A two-helix minibinder for an archaeal aspartic protease

The target is a clan AA aspartic protease from Archaea: MGHIYVEALLGDPRRRRVRPVRLLADTGATYLSLPPDLAEELSLRVEGEVELPLADGRAVRAGMALAWLEVSGRGTVVQAAIFDVDEPLLGVMALEALGLAVDPATGELRPTRGFLARA

The starting design is a 69-residue minibinder: DDDDDEVAARWSILFAKIFLNRLEEDDDFDDDIVINILRRLIYYFRRFGLRRLYRLLRRLYRRRRRRRQ

The predicted pose of the binder on its target:
């Protein structure tokens, strides 16, 4: 119940390189968070940096790249934070962008209000 | 409490700038994807009190919505 993995398709914003990636759904994380080697494999263009505080009190300089994120047939472009994370994380803002939430009782993703991809 | 908001505001501004530059370079995104992104940016800018690009984002959103219809 504490660790929920989500199968996703990740790629560049134009979907020129899209591949399946297993993401750890982490409601304590704000952003889709990717290690640099994965961002490089996906040919993501890092176009800025912001200093992010981590839960352990450290601060990291995280790059921002736009990425295609697709989960459960829902896809859009999200911001990804690029830094030395132990494994790819699916954060709350990325779930919200797809109109999805994690059901803590089942570990499954479920639709929420507010996803308007077909509007 | 305002430290988290400051970080989120910086990310939202950067997201907007990067996305708007991509639209200007090569705008071949699906309309529903552009609408999704602009709606989210408008929400973030309202949430964090960001005014500089807000009017532009709303104008682009309304234009894309009209085109989509």
């Amino acid at each position: 119940m504490g660790h929920i993995y989500v199968e996703a398709l990740l790629g560049d914003p134009r979907r020129r390189r899209v591949r399946p990636v297993r993401l750890l759904a982490d409601t304590g994380a704000t952003y889709l968070s990717l290690p640099p080697d994965l961002a490089e494999e996906l040919s993501l263009r890092v176009e800025g940096e912001v200093e992010l505080p981590l839960a352990d009190g450290r601060a990291v300089r995280a790059g921002m790249a736009l990425a295609w994120l697709e989960v459960s047939g829902r896809g859009t472009v999200v911001q990804a934070a690029i830094f030395d994370v132990d494994e790819p994380l699916l954060g709350v803002m990325a779930l919200e962008a797809l109109g999805l939430a994690v059901d803590p009782a089942t570990g499954e993703l479920r639709p929420t209000r507010g996803f308007l991809a077909r509007a | 409490d305002d430290d988290d908001d400051e970080v989120a505001a910086r990310w939202s501004i950067l997201f907007a700038k990067i996305f708007l530059n991509r639209l200007e370079e090569d705008d071949d995104f699906d309309d529903d994807i552009v609408i999704n992104i602009l709606r989210r940016l408008i929400y973030y800018f309202r949430r964090f009190g960001l005014r500089r690009l807000y009017r532009l984002l709303r104008r682009l959103y309304r234009r894309r919505r009209r085109r989509r219809q």

The site is built largely from the target's strands. The binder's first helix lays Trp11, Leu14, Phe15 and Ile18 across a hydrophobic surface that includes target Val50, Met64 and Leu66. An acidic loop then passes target Arg14 and Arg15, and the second helix runs over target Trp68, Thr76, Val77 and Met93. All structures and outcomes here are computed predictions, untested by experiment. Each variant is made from the current lead, initially the starting design, and compared with it.

The first variant, R39L, leaves predicted binding unchanged. Neither arginine nor leucine holds a lasting contact with the target from this spot on the second helix, and the substitution is not kept.

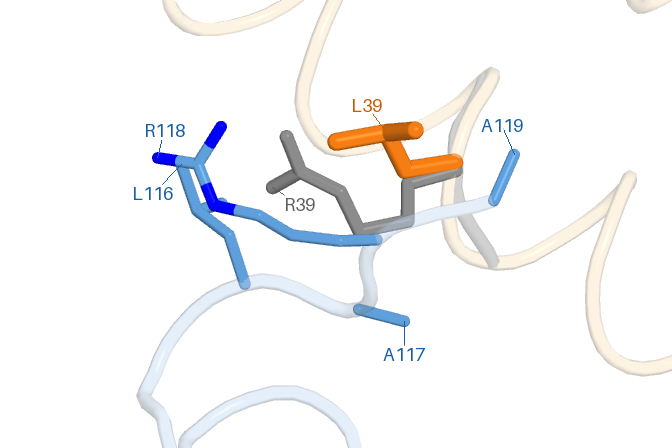
R39L near target Leu116, Ala117, Arg118 and Ala119, with the old side chain in gray, the new one in orange and target residues in blue. In every panel, a dashed line is a polar contact in that particular model; the text goes by what most predictions agree on, which may be fewer bonds.

W11M, in the first helix, is predicted to strengthen binding and becomes the current lead. Methionine keeps the tryptophan's contacts with target Tyr31, Val50, Met64 and Gln79 but gives up Leu52, Ala80 and Ala81. Next door, binder Arg10 gains a hydrogen bond to the backbone of target Glu49. A slim, flexible side chain may let the helix settle better than a rigid ring does, even though it touches less.

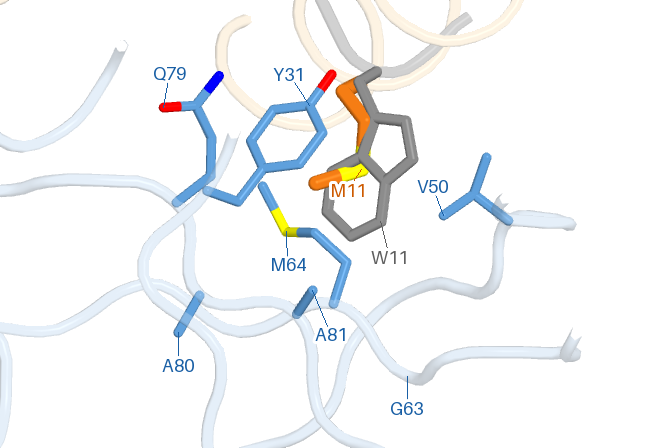
W11M among target Tyr31, Val50, Met64 and Gln79.

With V7L and R47A together, predicted binding is reduced. Binder Val7 only grazes the target, whereas leucine rests against target Leu52 and Pro53. Binder position 47 makes no stable contact in either form. However, binder Arg10 loses its hold on target Glu49 and Val50. The larger leucine may shift the first helix, but the two substitutions cannot be judged separately.

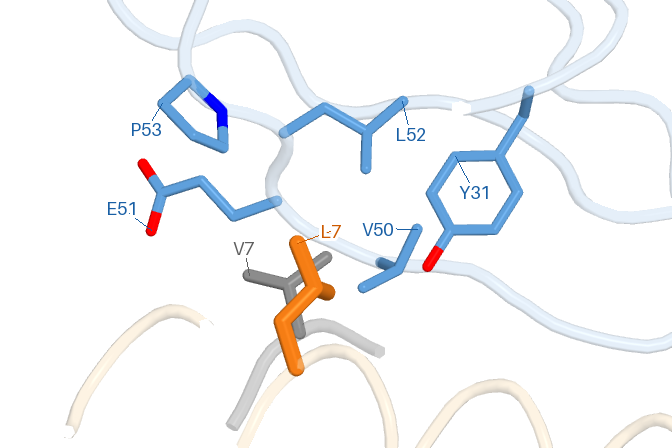
V7L beside target Val50, Leu52 and Pro53.

The variant carrying R10Q and F19Y is predicted to bind much more weakly. Glutamine loses the arginine's hydrogen bond to the backbone of target Glu49 and only brushes Val50. Farther along the first helix, tyrosine makes fuller contact with target Leu66 than phenylalanine did. Glutamine's shorter reach could be the cost, as could a polar hydroxyl near a hydrophobic patch.

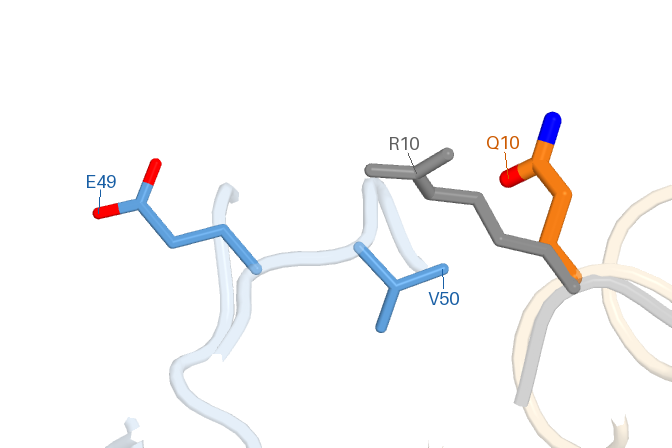
R10Q with target Glu49 and Val50.

R40Q, in the second helix, has a strongly negative predicted effect. Glutamine retains the hydrogen bond to the backbone of target Val77 and the contact with Ala97, but loses the bond to Thr76. On the other helix, binder Arg10 also lets go of target Glu49 and Val50. A smaller polar side chain may fill this site poorly and alter how the whole binder sits.

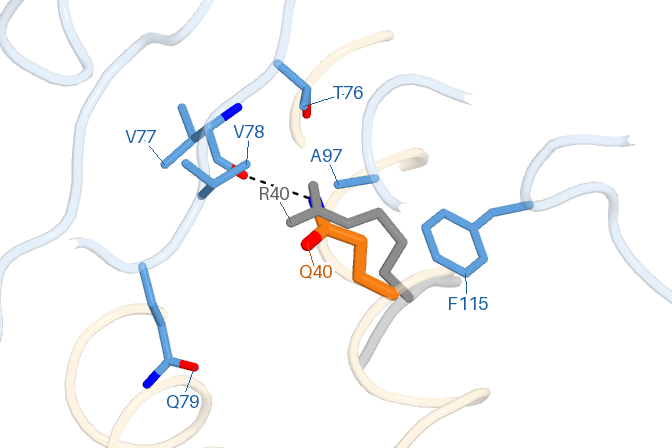
R40Q near target Thr76, Val77, Ala97 and Phe115.

I37V improves predicted binding and joins W11M in the current lead. Isoleucine presses against target Val77, while valine, one carbon smaller, only skims Thr76 and Val77. Elsewhere, binder Val7 gains contact with target Val50, binder Phe15 reaches target Val78, and binder Arg22 forms a backbone hydrogen bond with target Arg14. Trimming the second helix here may give the first room to seat itself.

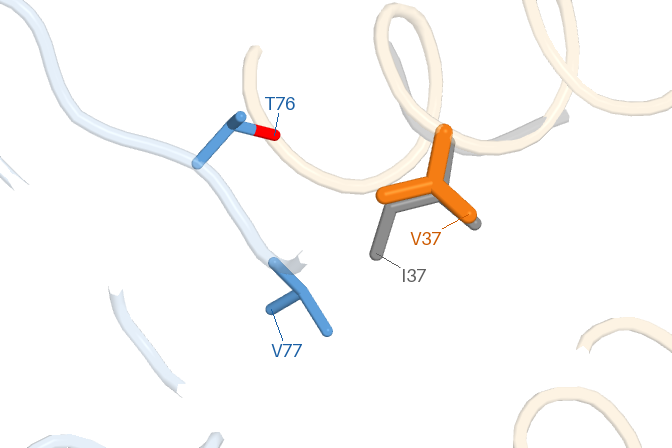
I37V facing target Thr76 and Val77.

Combining R22Y and I33V is predicted to strengthen binding, and both are carried forward. Binder Arg22, late in the first helix, forms a salt bridge with target Glu47 but lies close to the positive charge of target Arg45. Tyrosine gives up the bridge, keeps the backbone hydrogen bond, and nestles against target Pro13, Arg14, Arg45 and Leu66. Valine at binder position 33 touches target Trp68 just as isoleucine did. Trading charge repulsion for aromatic packing is a plausible explanation, although neither substitution is tested alone.

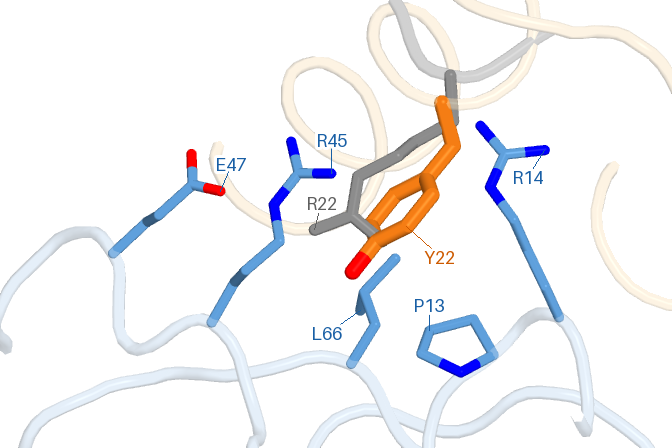
R22Y among target Pro13, Arg14, Arg45, Glu47 and Leu66.

Predicted binding is unchanged by D30E, in the binder's loop, so the current lead stays. Aspartate and glutamate both form a salt bridge with target Arg15, which suggests that either length of acid can reach it.

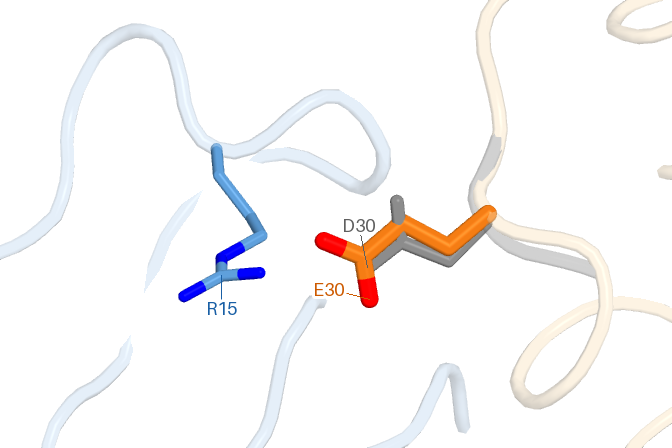
D30E next to target Arg15.

R39Q is also neutral for predicted binding and is set aside. In the current lead, binder Arg39 sits near target Arg118, and glutamine removes that pairing of like charges without adding a contact. Any benefit may be offset by the first helix losing some packing against target Gly48, Val50 and Met64.

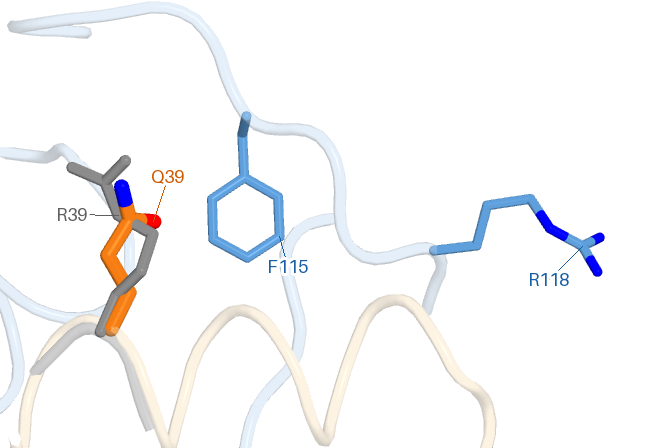
R39Q near target Phe115 and Arg118.

The neighboring substitutions R10Y and M11R are predicted to weaken binding. Tyrosine lies against target Val50 but lacks the hydrogen bond to Glu49. The new arginine bonds to the backbone of target Glu51 and makes a backbone hydrogen bond with Gln79, yet loses methionine's packing against Met64 and Gln79. Placing a charge on this hydrophobic surface may cost more than the new bonds return, though the tyrosine could also contribute.

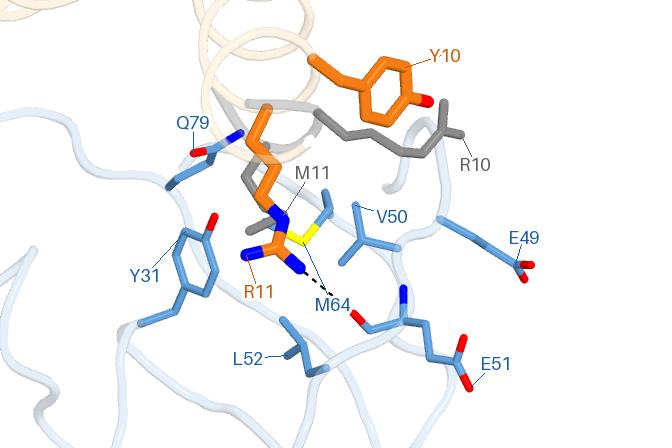
R10Y and M11R with target Tyr31, Glu49, Val50, Glu51, Met64 and Gln79.

D32M with R40F, both in the second helix, leaves predicted binding about the same, and neither is kept. Methionine reaches target Ala117, where aspartate had no regular partner. Phenylalanine cannot make the arginine's hydrogen bonds to target Thr76 and Val77, but it still covers Ala97 and Phe115 and adds Met93. Extra hydrophobic contact may make up for the lost bonds.

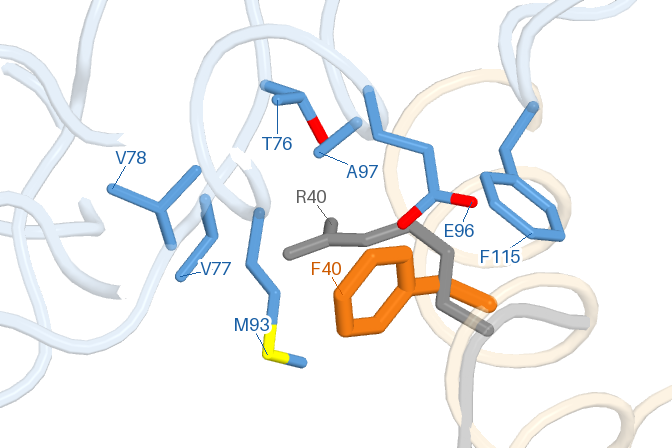
R40F among target Thr76, Val77, Met93, Ala97 and Phe115.

When D30E is paired with R40Q, the predicted effect is negative. The loop keeps its salt bridge to target Arg15, while glutamine loses target Thr76 and Phe115 and picks up Leu116. Since D30E alone is neutral in this same lead and R40Q alone set back an earlier one, the glutamine is the likely cause.

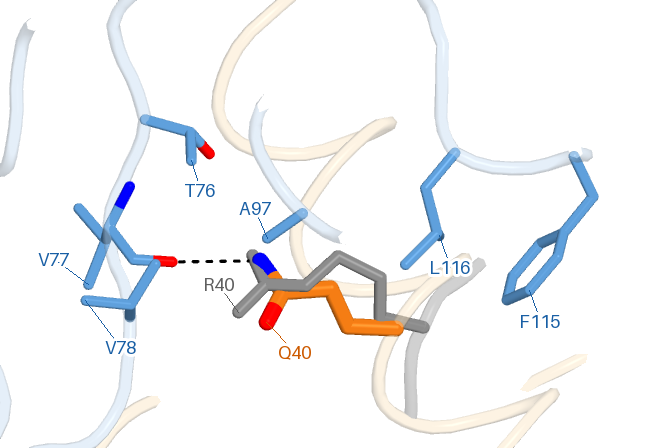
R40Q beside target Thr76, Val77, Ala97, Phe115 and Leu116.

F19M makes no appreciable difference to predicted binding and is not adopted. Methionine meets target Leu66 as phenylalanine does, although other first-helix residues lose contacts with target Val50, Val78 and Met64. An aromatic ring appears unnecessary here if another hydrophobic side chain takes its place.

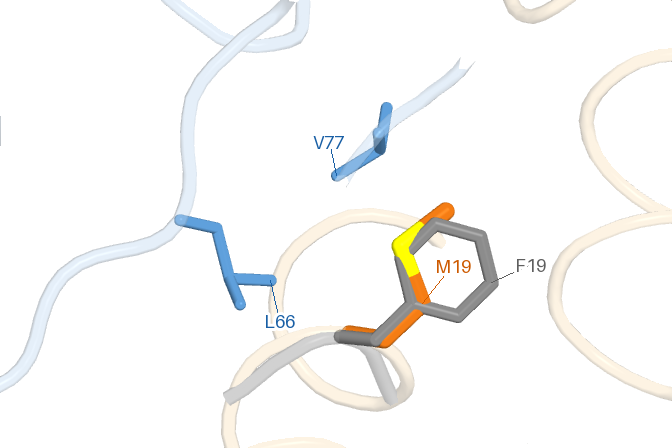
F19M with target Leu66 and Val77.

With D26P in the loop and V37I in the second helix, predicted binding is sharply reduced. Proline preserves the backbone hydrogen bond to target Arg14 but cannot form the aspartate's salt bridge with Arg16. Isoleucine again presses on target Val77, while binder Val7, Phe15 and Tyr22 lose contact with target Val50, Val78 and Arg45, respectively. V37I reverses an earlier gain, so it probably bears part of the cost. The missing charge and a stiffer loop may add to it.

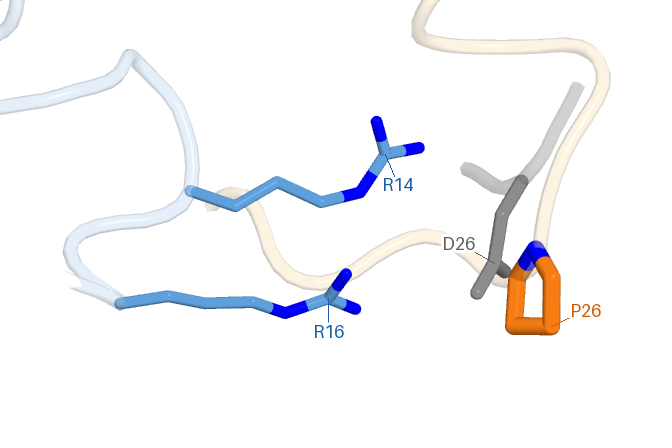
D26P near target Arg14 and Arg16.

On its own, R40F leaves predicted binding unchanged, and the current lead keeps its arginine. The ring again exchanges hydrogen bonds to target Thr76 and Val77 for contact with Met93, and binder Tyr44 gains a hydrogen bond to target Glu96. D32M is therefore not needed to compensate. With arginine and phenylalanine both outperforming glutamine, size and packing surface seem to matter more here than any particular hydrogen bond.

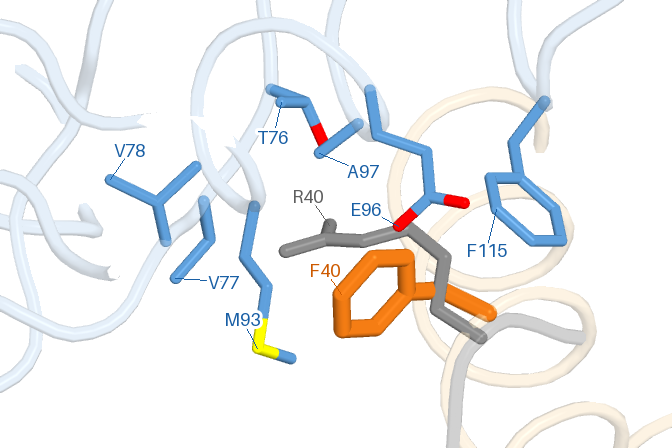
R40F with target Thr76, Val77, Met93, Glu96, Ala97 and Phe115.

I18L, in the first helix, has a neutral predicted effect and is not retained. Leucine sits against target Glu47, Met64 and Leu66, the same partners as isoleucine. This patch appears to accept a hydrophobic side chain of that size with either pattern of branching.

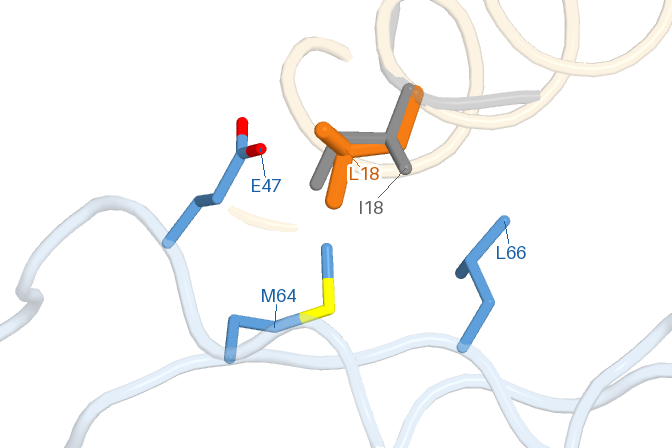
I18L against target Glu47, Met64 and Leu66.

The V7I variant is predicted to bind about as tightly as the current lead, which stays in place. Isoleucine touches target Pro53 where valine touched Val50, and binder Leu14 slips away from target Gly48. Exchanging one small contact for another at the edge of the site seems to gain nothing.

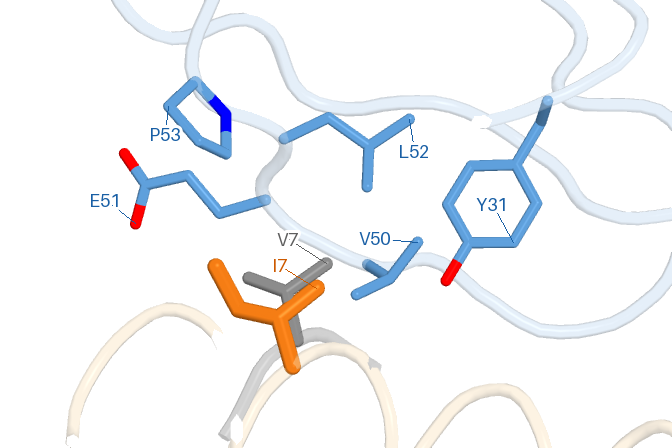
V7I beside target Val50, Leu52 and Pro53.

The best design overall carries W11M, R22Y, I33V and I37V. It is predicted to bind much more tightly than the starting design, and its interface is modelled with confidence.

Its sequence is: DDDDDEVAARMSILFAKIFLNYLEEDDDFDDDVVINVLRRLIYYFRRFGLRRLYRLLRRLYRRRRRRRQ

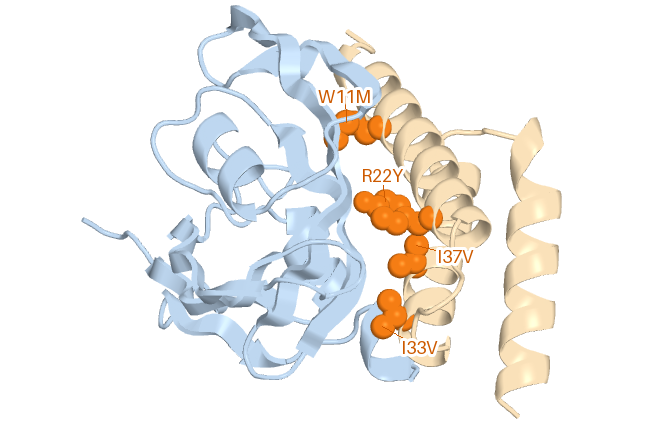
The whole final complex, with the target in pale blue, the binder in pale orange and the side chains that differ from the start as orange spheres.

The predictions favor a first helix with a hydrophobic face. Binder Met11, Leu14, Phe15, Ile18 and Phe19 cover the target strands around Val50, Met64, Leu66 and Gln79. Flexible methionine suits position 11 better than tryptophan, while position 18 also accepts leucine and position 19 methionine. At one end of this face, binder Arg10 reaches the backbone of target Glu49. At the other, Tyr22, which arrived together with Val33, lies against target Pro13, Arg14 and Arg45.

In the loop region, the predictions favor acids: binder Glu25, Asp26, Asp28 and Asp30 pair with the cluster of target Arg14, Arg15, Arg16 and Arg45, and either acid serves at position 30. On the second helix, they favor a small valine at position 37 and a large side chain at position 40, either arginine or phenylalanine, to cover target Ala97 and Phe115. Binder position 39 tolerates both replacements tried.

The clearest things to avoid in the binder are glutamine at position 40 and the extra bulk of isoleucine at position 37. Leucine at 7, loss of the arginine at 10, arginine at 11, tyrosine at 19 and proline at 26 also call for caution, though each is seen only as half of a pair predicted to weaken binding.